# Shaping a nanobody against a Xanthomonadaceae peptidase

A helical surface that mixes nonpolar and charged side chains poses a chemical problem: a binder must cover the greasy patches without stripping water from nearby charges and leaving them unpartnered. The target here, a peptidase from Xanthomonadaceae, presents such a surface. All structures and binding effects described come from computation, and none has been measured.

Target sequence: MALTYAEILNEQGTREAGQRAQAMLRPLLSQSGNDPVFQQRYARASELAGDSVRASEAYAEAAFLSGRPEQSLMQLQALKRNPALDYVGRARVDARIEAITPTVLELRRQGVQDPDLDRR

Starting nanobody: QVQLQESGGGLVEAGGSLRLSCLGSGLTSSIYTNGWFRQAPGKEREFVASIKSRDGSTNYADSVKGRFTISRDNAKNTVYLQMSSLKPEDTAVYYCAGFTWRLLDVWGQGTQVTVSS

In silico complex, binder last:
């Protein structure tokens, strides 16, 4: 299975292993990207591969999927300051920020905080 | 999921016009921004134009401003690139892109545009 193999590659901790794991997982984003474990493995693979943009996107998505939408928003906003972010990456990030901002604002308006923030 | 298909490419003389189409299918409502990119042989892919779904706002590369127009027909799930005053340096494979709310970029297969001098 791709996710299990990516886990094994990530445990090796090398750039080459991360590149292989990232290449294996990236095509599966559309079908498996709603799983926070998938995003965490993809984030780690991207980190090892030296792809800071994809790593940050995946960590932000994992946070959202784990019930932490404000953390996700803050991570995406911080990513916009990453100099490696090109036009294509900026378009992805901007679209996601627009998509989740209403959720964060509605929670703030109702006095309900991100569950992660409530546990601090 | 979302699939994109370009059409309308071809051979055109310098100074001419051409309209590219990008037909979307599947969950096209998930696209927040559509874009056109192009890649000439031996060169990196470059941005051409984009249009946002929310407000219809557009953005253009400096090299095409005033000559190219991006538009969207929501009823037909189609994004257009109207190209005018074409130059040989506009020769490239043109790709349609969609940027979804879930950090995904979706691409068509490309359509060749060749501008003869």
């Amino acid at each position: 299975m791709a996710l299990t193999y990516a886990e094994i590659l990530n445990e090796q901790g090398t750039r080459e292993a991360g590149q292989r794991a990232q290449a294996m997982l990236r095509p599966l984003l559309s079908q498996s990207g709603n799983d926070p474990v998938f995003q965490q493995r993809y984030a780690r693979a991207s980190e090892l591969a030296g792809d800071s943009v994809r790593a940050s996107e995946a960590y932000a998505e994992a946070a959202f999927l784990s019930g932490r939408p404000e953390q996700s928003l803050m991570q995406l906003q911080a990513l916009k300051r990453n100099p490696a972010l090109d036009y294509v990456g900026r378009a992805r990030v901007d679209a996601r920020i627009e998509a989740i901002t209403p959720t964060v604002l509605e929670l703030r308006r109702q006095g309900v905080q991100d569950p992660d923030l409530d546990r601090r | 999921q979302v699939q994109l298909q370009e059409s309308g490419g071809g051979l055109v003389e310098a100074g001419g016009s051409l309209r590219l189409s990008c037909l979307g299918s599947g969950l096209t409502s998930s696209i927040y921004t559509n874009g056109w990119f192009r890649q000439a042989p031996g060169k990196e892919r470059e941005f051409v134009a984009s249009i946002k779904s929310r407000d219809g706002s557009t953005n253009y590369a400096d090299s095409v401003k005033g000559r190219f127009t991006i538009s969207r027909d929501n009823a037909k799930n189609t994004v257009y690139l109207q190209m005018s005053s074409l130059k040989p340096e506009d020769t490239a494979v043109y790709y349609c892109a969609g940027f979804t709310w879930r950090l995904l970029d979706v691409w068509g297969q490309g359509t060749q545009v060749t501008v003869s001098s």

Numbering is sequential along each chain, without an antibody scheme. In the starting model, the binder's framework residues F37, F47 and W107 cover target Y87 and V88. Y32 in CDR1 and K52 in CDR2 meet the region around target E98, while CDR3 surrounds target R92.

## Variant 1: F99M, T100M, R102D, L104D

With F99M, T100M, R102D and L104D, the modelled interface deteriorates sharply. In the parent, the best design so far, F99 rests on target V88 and A91, and L104 on target L29 and S30, while T100 and R102 make only glancing contact. The variant has no reliable placement. Losing nonpolar surface while adding acids to CDR3 may be responsible, but the swaps cannot be separated.

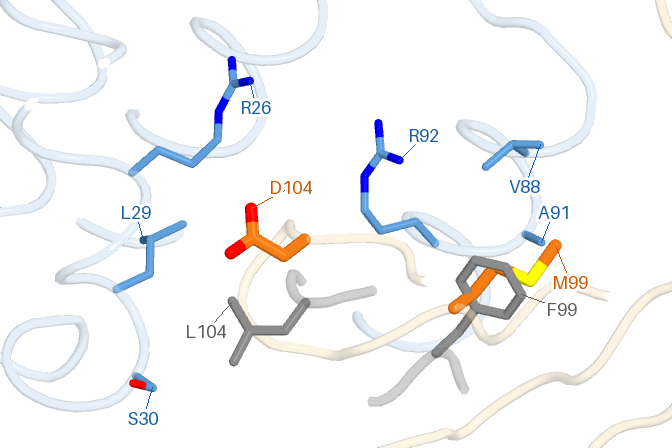
F99M and L104D near target L29, S30, V88 and A91, with old side chains gray, new ones orange and target residues blue. These views use one predicted model apiece and draw its polar contacts as dashes; only those that persist from model to model count as bonds in the text.

## Variant 2: Y32L, L104Q

Pairing Y32L with L104Q improves the modelled interface greatly. L32 keeps the tyrosine's contacts with target A95 and A99 but leaves E98. Q104 only brushes target L29 and S30, where leucine packed, and the binder's L103 gains contact with target E61. Leucine plausibly suits the alanine methyl groups, and glutamine a watery edge, though neither can be credited alone. Both swaps are carried forward.

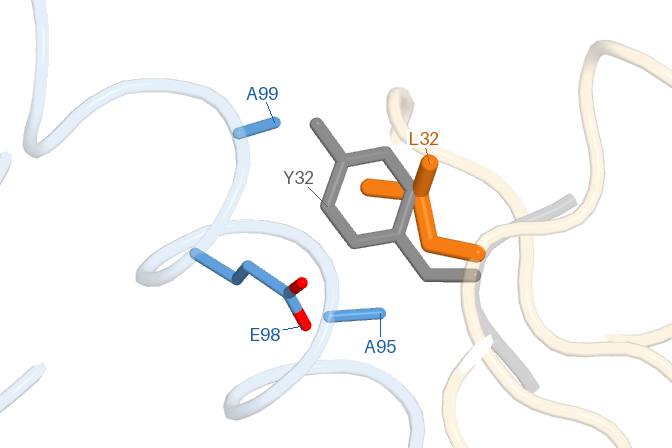
Y32L beside target A95, E98 and A99.

## Variant 3: T33I

T33I alone causes a large deterioration. The CDR1 threonine only grazes target A95 and E98, yet with isoleucine the binder cannot be positioned with confidence. These light contacts do not explain the loss, and the parent stands.

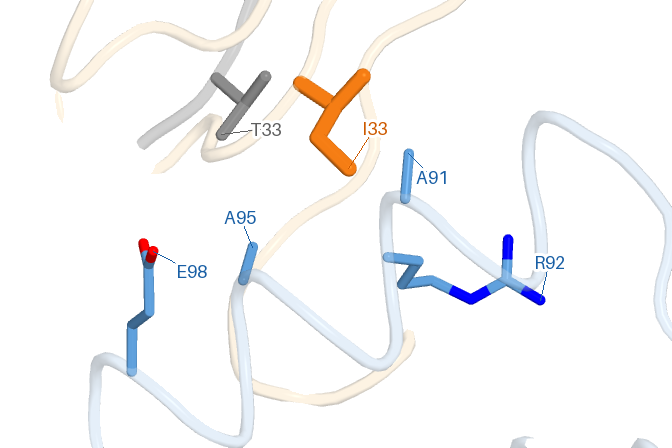
T33I with target A91, R92, A95 and E98.

## Variant 4: K52P, F99W, L103E, Q104R

The modelled interface becomes much worse with K52P, F99W, L103E and Q104R. The parent's K52 and Q104 hardly reach the target, but F99 lies against target A91 and R92, and L103 nestles among target E57, E61, R92, V93 and R96. No dependable complex emerges. E103 may be repelled by the target glutamates, although a bulkier ring at 99 or proline in CDR2 could also interfere.

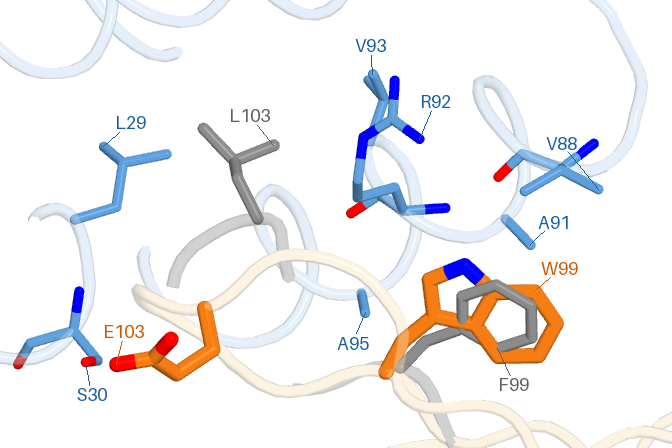
L103E and F99W, overlaid on the parent's pose, near target V88, A91, R92 and V93.

## Variant 5: K52R, R54H, T100D, D105N

Together, K52R, R54H, T100D and D105N bring a steep deterioration. The binder's K52, R54 and T100 touch the target lightly, whereas D105 lies against target V88 and forms a salt bridge with R92. Asparagine has a similar shape but no charge, which could explain the variant's uncertain placement. The other swaps may contribute too.

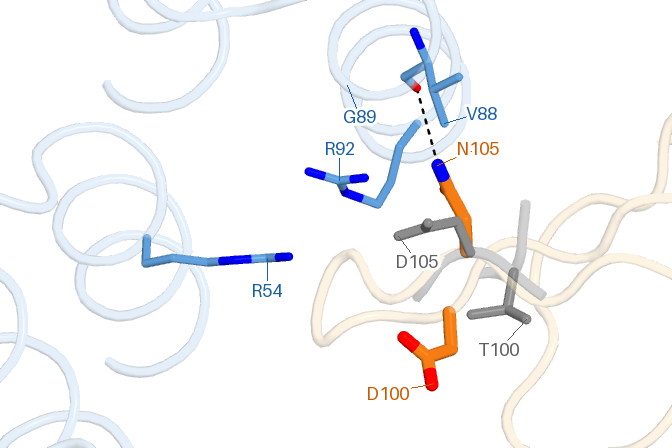
D105N and T100D with target R54, V88, G89 and R92.

## Variant 6: T33I, D105S

Combining T33I with D105S leaves the modelled interface far poorer. Serine cannot reproduce the aspartate's salt bridge to target R92, and no trustworthy binding geometry is found. Since T33I already harms this parent, the serine's share is unknown.

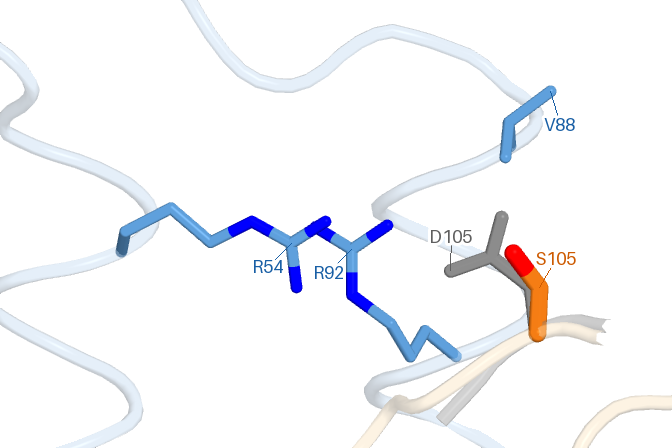
D105S, overlaid on the parent's pose, near target R54, V88 and R92.

## Variant 7: S29F, T33I, R54S, D105E

When S29F, T33I, R54S and D105E arrive together, the modelled interface improves. I33 now sits against target D94 and A95. S54 hydrogen bonds to target E98, which the arginine merely skimmed, and the binder's L32 also reaches E98. E105 retains the salt bridge to target R92 while giving up contact with V88. Binder position 29 has no persistent contact before or after.

All four swaps enter the parent. Isoleucine, damaging alone, is accommodated here, perhaps because the smaller residue at 54 lets the loops settle differently. A swap's value can depend on its neighbours.

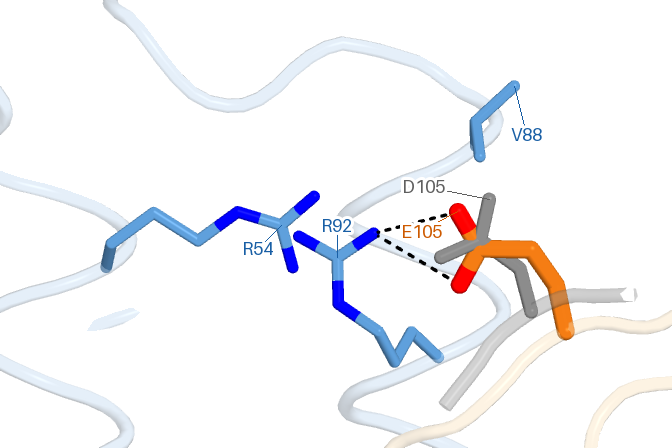
D105E beside target R54, V88 and R92.

## Variant 8: W101S

The single swap W101S improves the modelled interface and is kept. Tryptophan and serine both hydrogen bond to target R96 through the backbone, so the large ring is unnecessary for that bond. A small polar side chain may ease the fit of CDR3, but the unchanged contact does not reveal the cause.

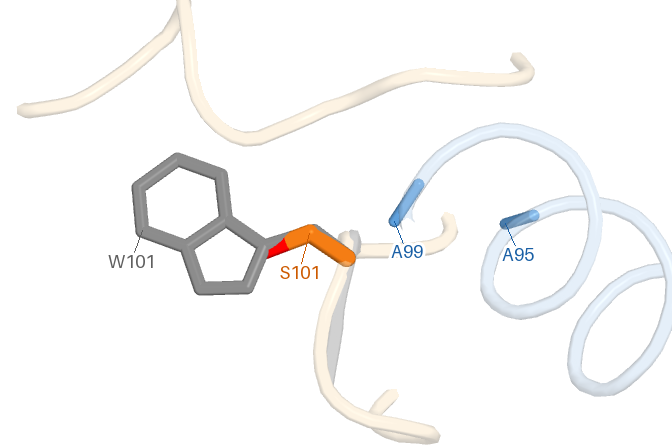
W101S near target A95 and A99.

## Variant 9: F99T

After F99T, the modelled interface deteriorates severely. The parent's phenylalanine spans target V88, A91 and R92, whereas the variant has no convincing bound position. Short, branched threonine probably cannot cover the nonpolar patch formed by valine, alanine and the arginine's hydrocarbon stem. Here the loss traces to position 99 alone.

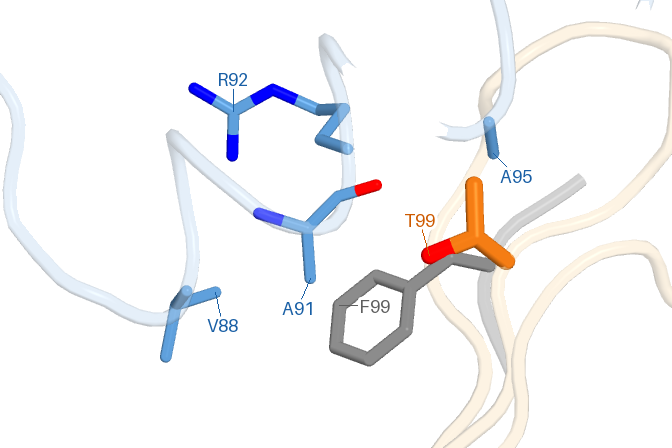
F99T, overlaid on the parent's pose, with target V88, A91, R92 and A95.

## Variant 10: L32F, I33F, K52E, L103F

A large deterioration follows L32F, I33F, K52E and L103F. The new rings all find contacts: F32 keeps the leucine's partners, F33 adds target A91, and F103 trades target V93 for L76. However, K52, which in this parent forms a salt bridge with target E98, becomes an acid close to target D94 and E98. Repulsion is a likely cost, possibly compounded by crowding.

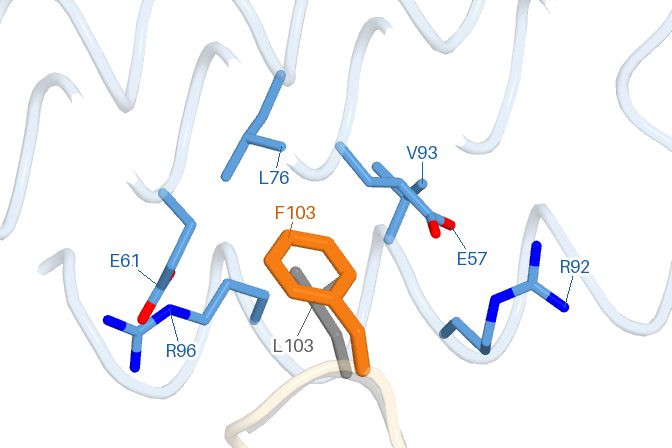
L103F among target E57, E61, L76, R92, V93 and R96.

## Variant 11: S54G, L103F

S54G with L103F makes the modelled interface worse. Glycine has no hydroxyl, and the hydrogen bond to target E98 disappears. F103 again reaches target L76 at the expense of V93. Either the missing bond or a poorer fit of the flat ring could account for the decline.

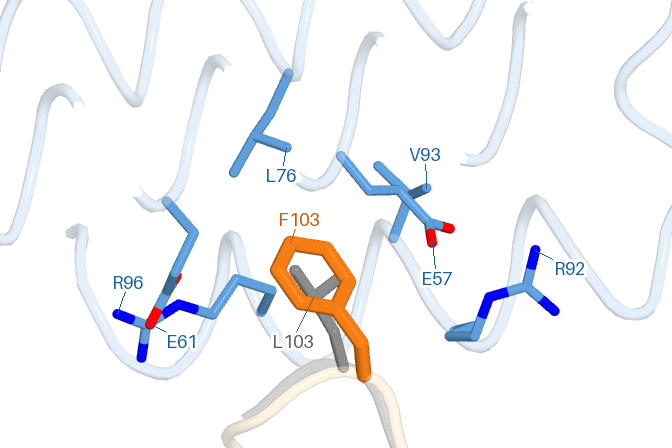
L103F with target L76 and V93, alongside E57, E61, R92 and R96.

## Variant 12: I33R, S101D

With I33R and S101D, the modelled interface holds roughly level. R33 keeps contact with target D94, leaves A95 and forms a salt bridge with E98. Meanwhile, the binder's K52 loses its own bridge to E98, and L32 its packing there. D101 preserves the backbone bond to target R96. The new ion pair seems simply to replace the old, and the parent is retained.

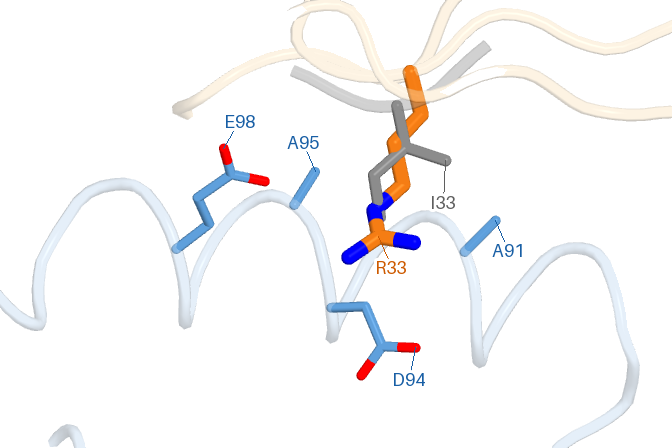
I33R beside target A91, D94, A95 and E98.

## Variant 13: E105L

On its own, E105L makes the modelled interface deteriorate drastically. Leucine cannot form the glutamate's salt bridge with target R92, and the binder's placement becomes unreliable. This isolated swap supports what D105N and D105S could only suggest: an acid matters at this position.

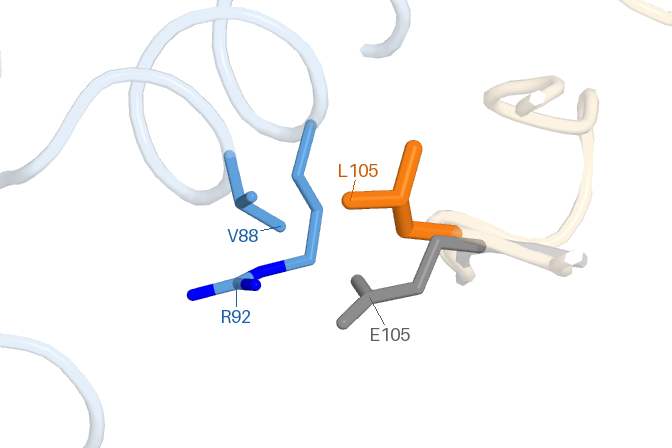
E105L, overlaid on the parent's pose, near target V88 and R92.

## Variant 14: L32Y, F99N, S101E, L103Y

The set L32Y, F99N, S101E and L103Y yields a far worse modelled interface. In the parent, L32, F99 and L103 all supply nonpolar packing, and S101 bonds to target R96. The variant's geometry is too uncertain to assign contacts. Polar asparagine facing target V88 and A91 is a reasonable suspect given F99T, though it is not tested alone.

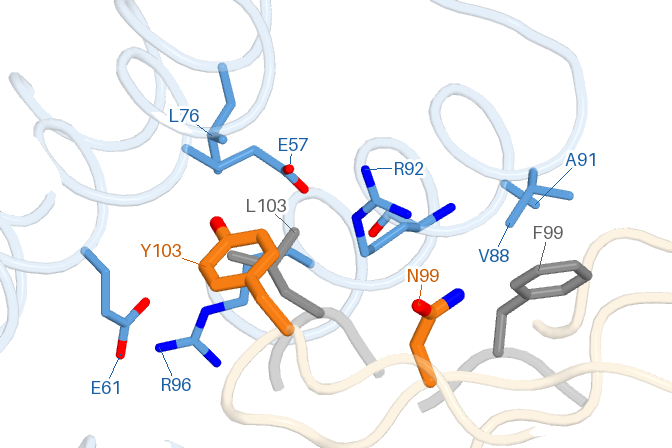
L103Y and F99N with target E57, E61, V88, A91 and R92.

## Variant 15: I33V, S101G, L103Y, Q104T

The modelled interface deteriorates with I33V, S101G, L103Y and Q104T. V33 and G101 preserve their predecessors' contacts, but Y103 loses target V93, and T104 loses a faint contact with target R92.

Unedited binder residues are affected too. K52 gains packing against target D94, but R102 loses its hydrogen bond to target N34 and salt bridge to E61, and E105 its bridge to target R92. A larger ring or a flexible glycine may shift CDR3 enough to break these links.

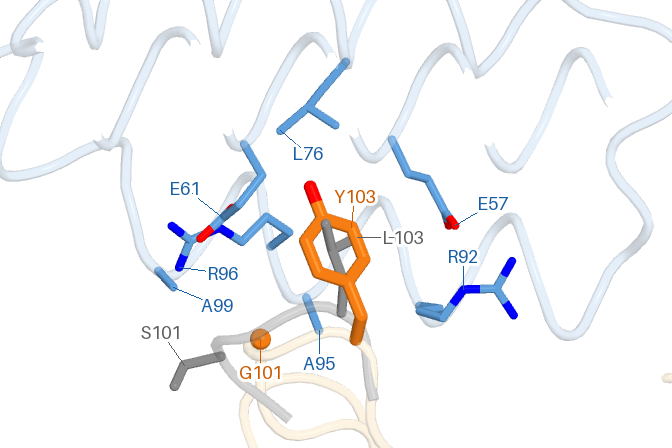
L103Y and S101G near target E57, E61, R92, R96 and A99.

## Variant 16: S54D, F99L

S54D and F99L produce a heavy deterioration. The parent's S54 bonds to target E98 and its F99 covers target V88, A91 and R92, but the variant finds no credible docking position. Aspartate may repel E98, and leucine may cover less than the ring does. Their effects cannot be told apart.

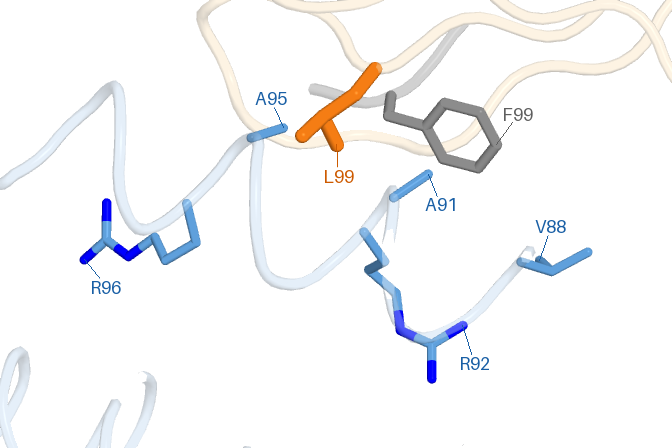
F99L, overlaid on the parent's pose, with target V88, A91, R92, A95 and R96.

## The resulting design

Variant 8 is the best overall, carrying S29F, Y32L, T33I, R54S, W101S, L104Q and D105E. Its interface is confidently predicted and far better than the starting model's.

Final sequence: QVQLQESGGGLVEAGGSLRLSCLGSGLTFSILINGWFRQAPGKEREFVASIKSSDGSTNYADSVKGRFTISRDNAKNTVYLQMSSLKPEDTAVYYCAGFTSRLQEVWGQGTQVTVSS

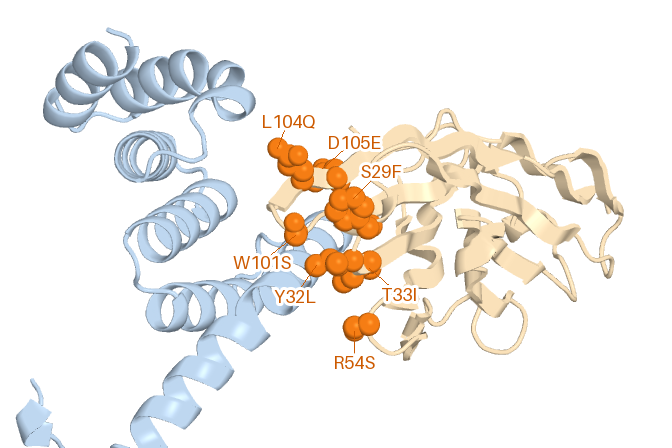
The whole final complex, with the target pale blue, the binder pale orange and side chains that differ from the start as orange spheres.

## What this target wants from a binder

The predictions favor a nonpolar centre bordered by matched polar groups. The clearest requirements are phenylalanine at binder position 99, over target V88, A91 and R92, and an acid at 105, paired with target R92. Framework aromatics F37, F47 and W107 cover target Y87 and V88. Aliphatic L32 and I33 suit the surface around target A95, though I33 depends on its context, and leucine at 103 reaches target V93 where aromatic rings do not.

At the border, the models favor lysine at 52 and a small hydrogen bond donor at 54, both facing target E98, with binder R102 engaging target N34 and E61. Position 101 bonds through its backbone, and serine serves better than tryptophan.

The predictions argue against shrinking F99 or removing the charge at 105. Less directly, since these swaps came in groups, they also disfavor rings or an acid at 103, and acids at 52 or 54 beside the target's own carboxylates.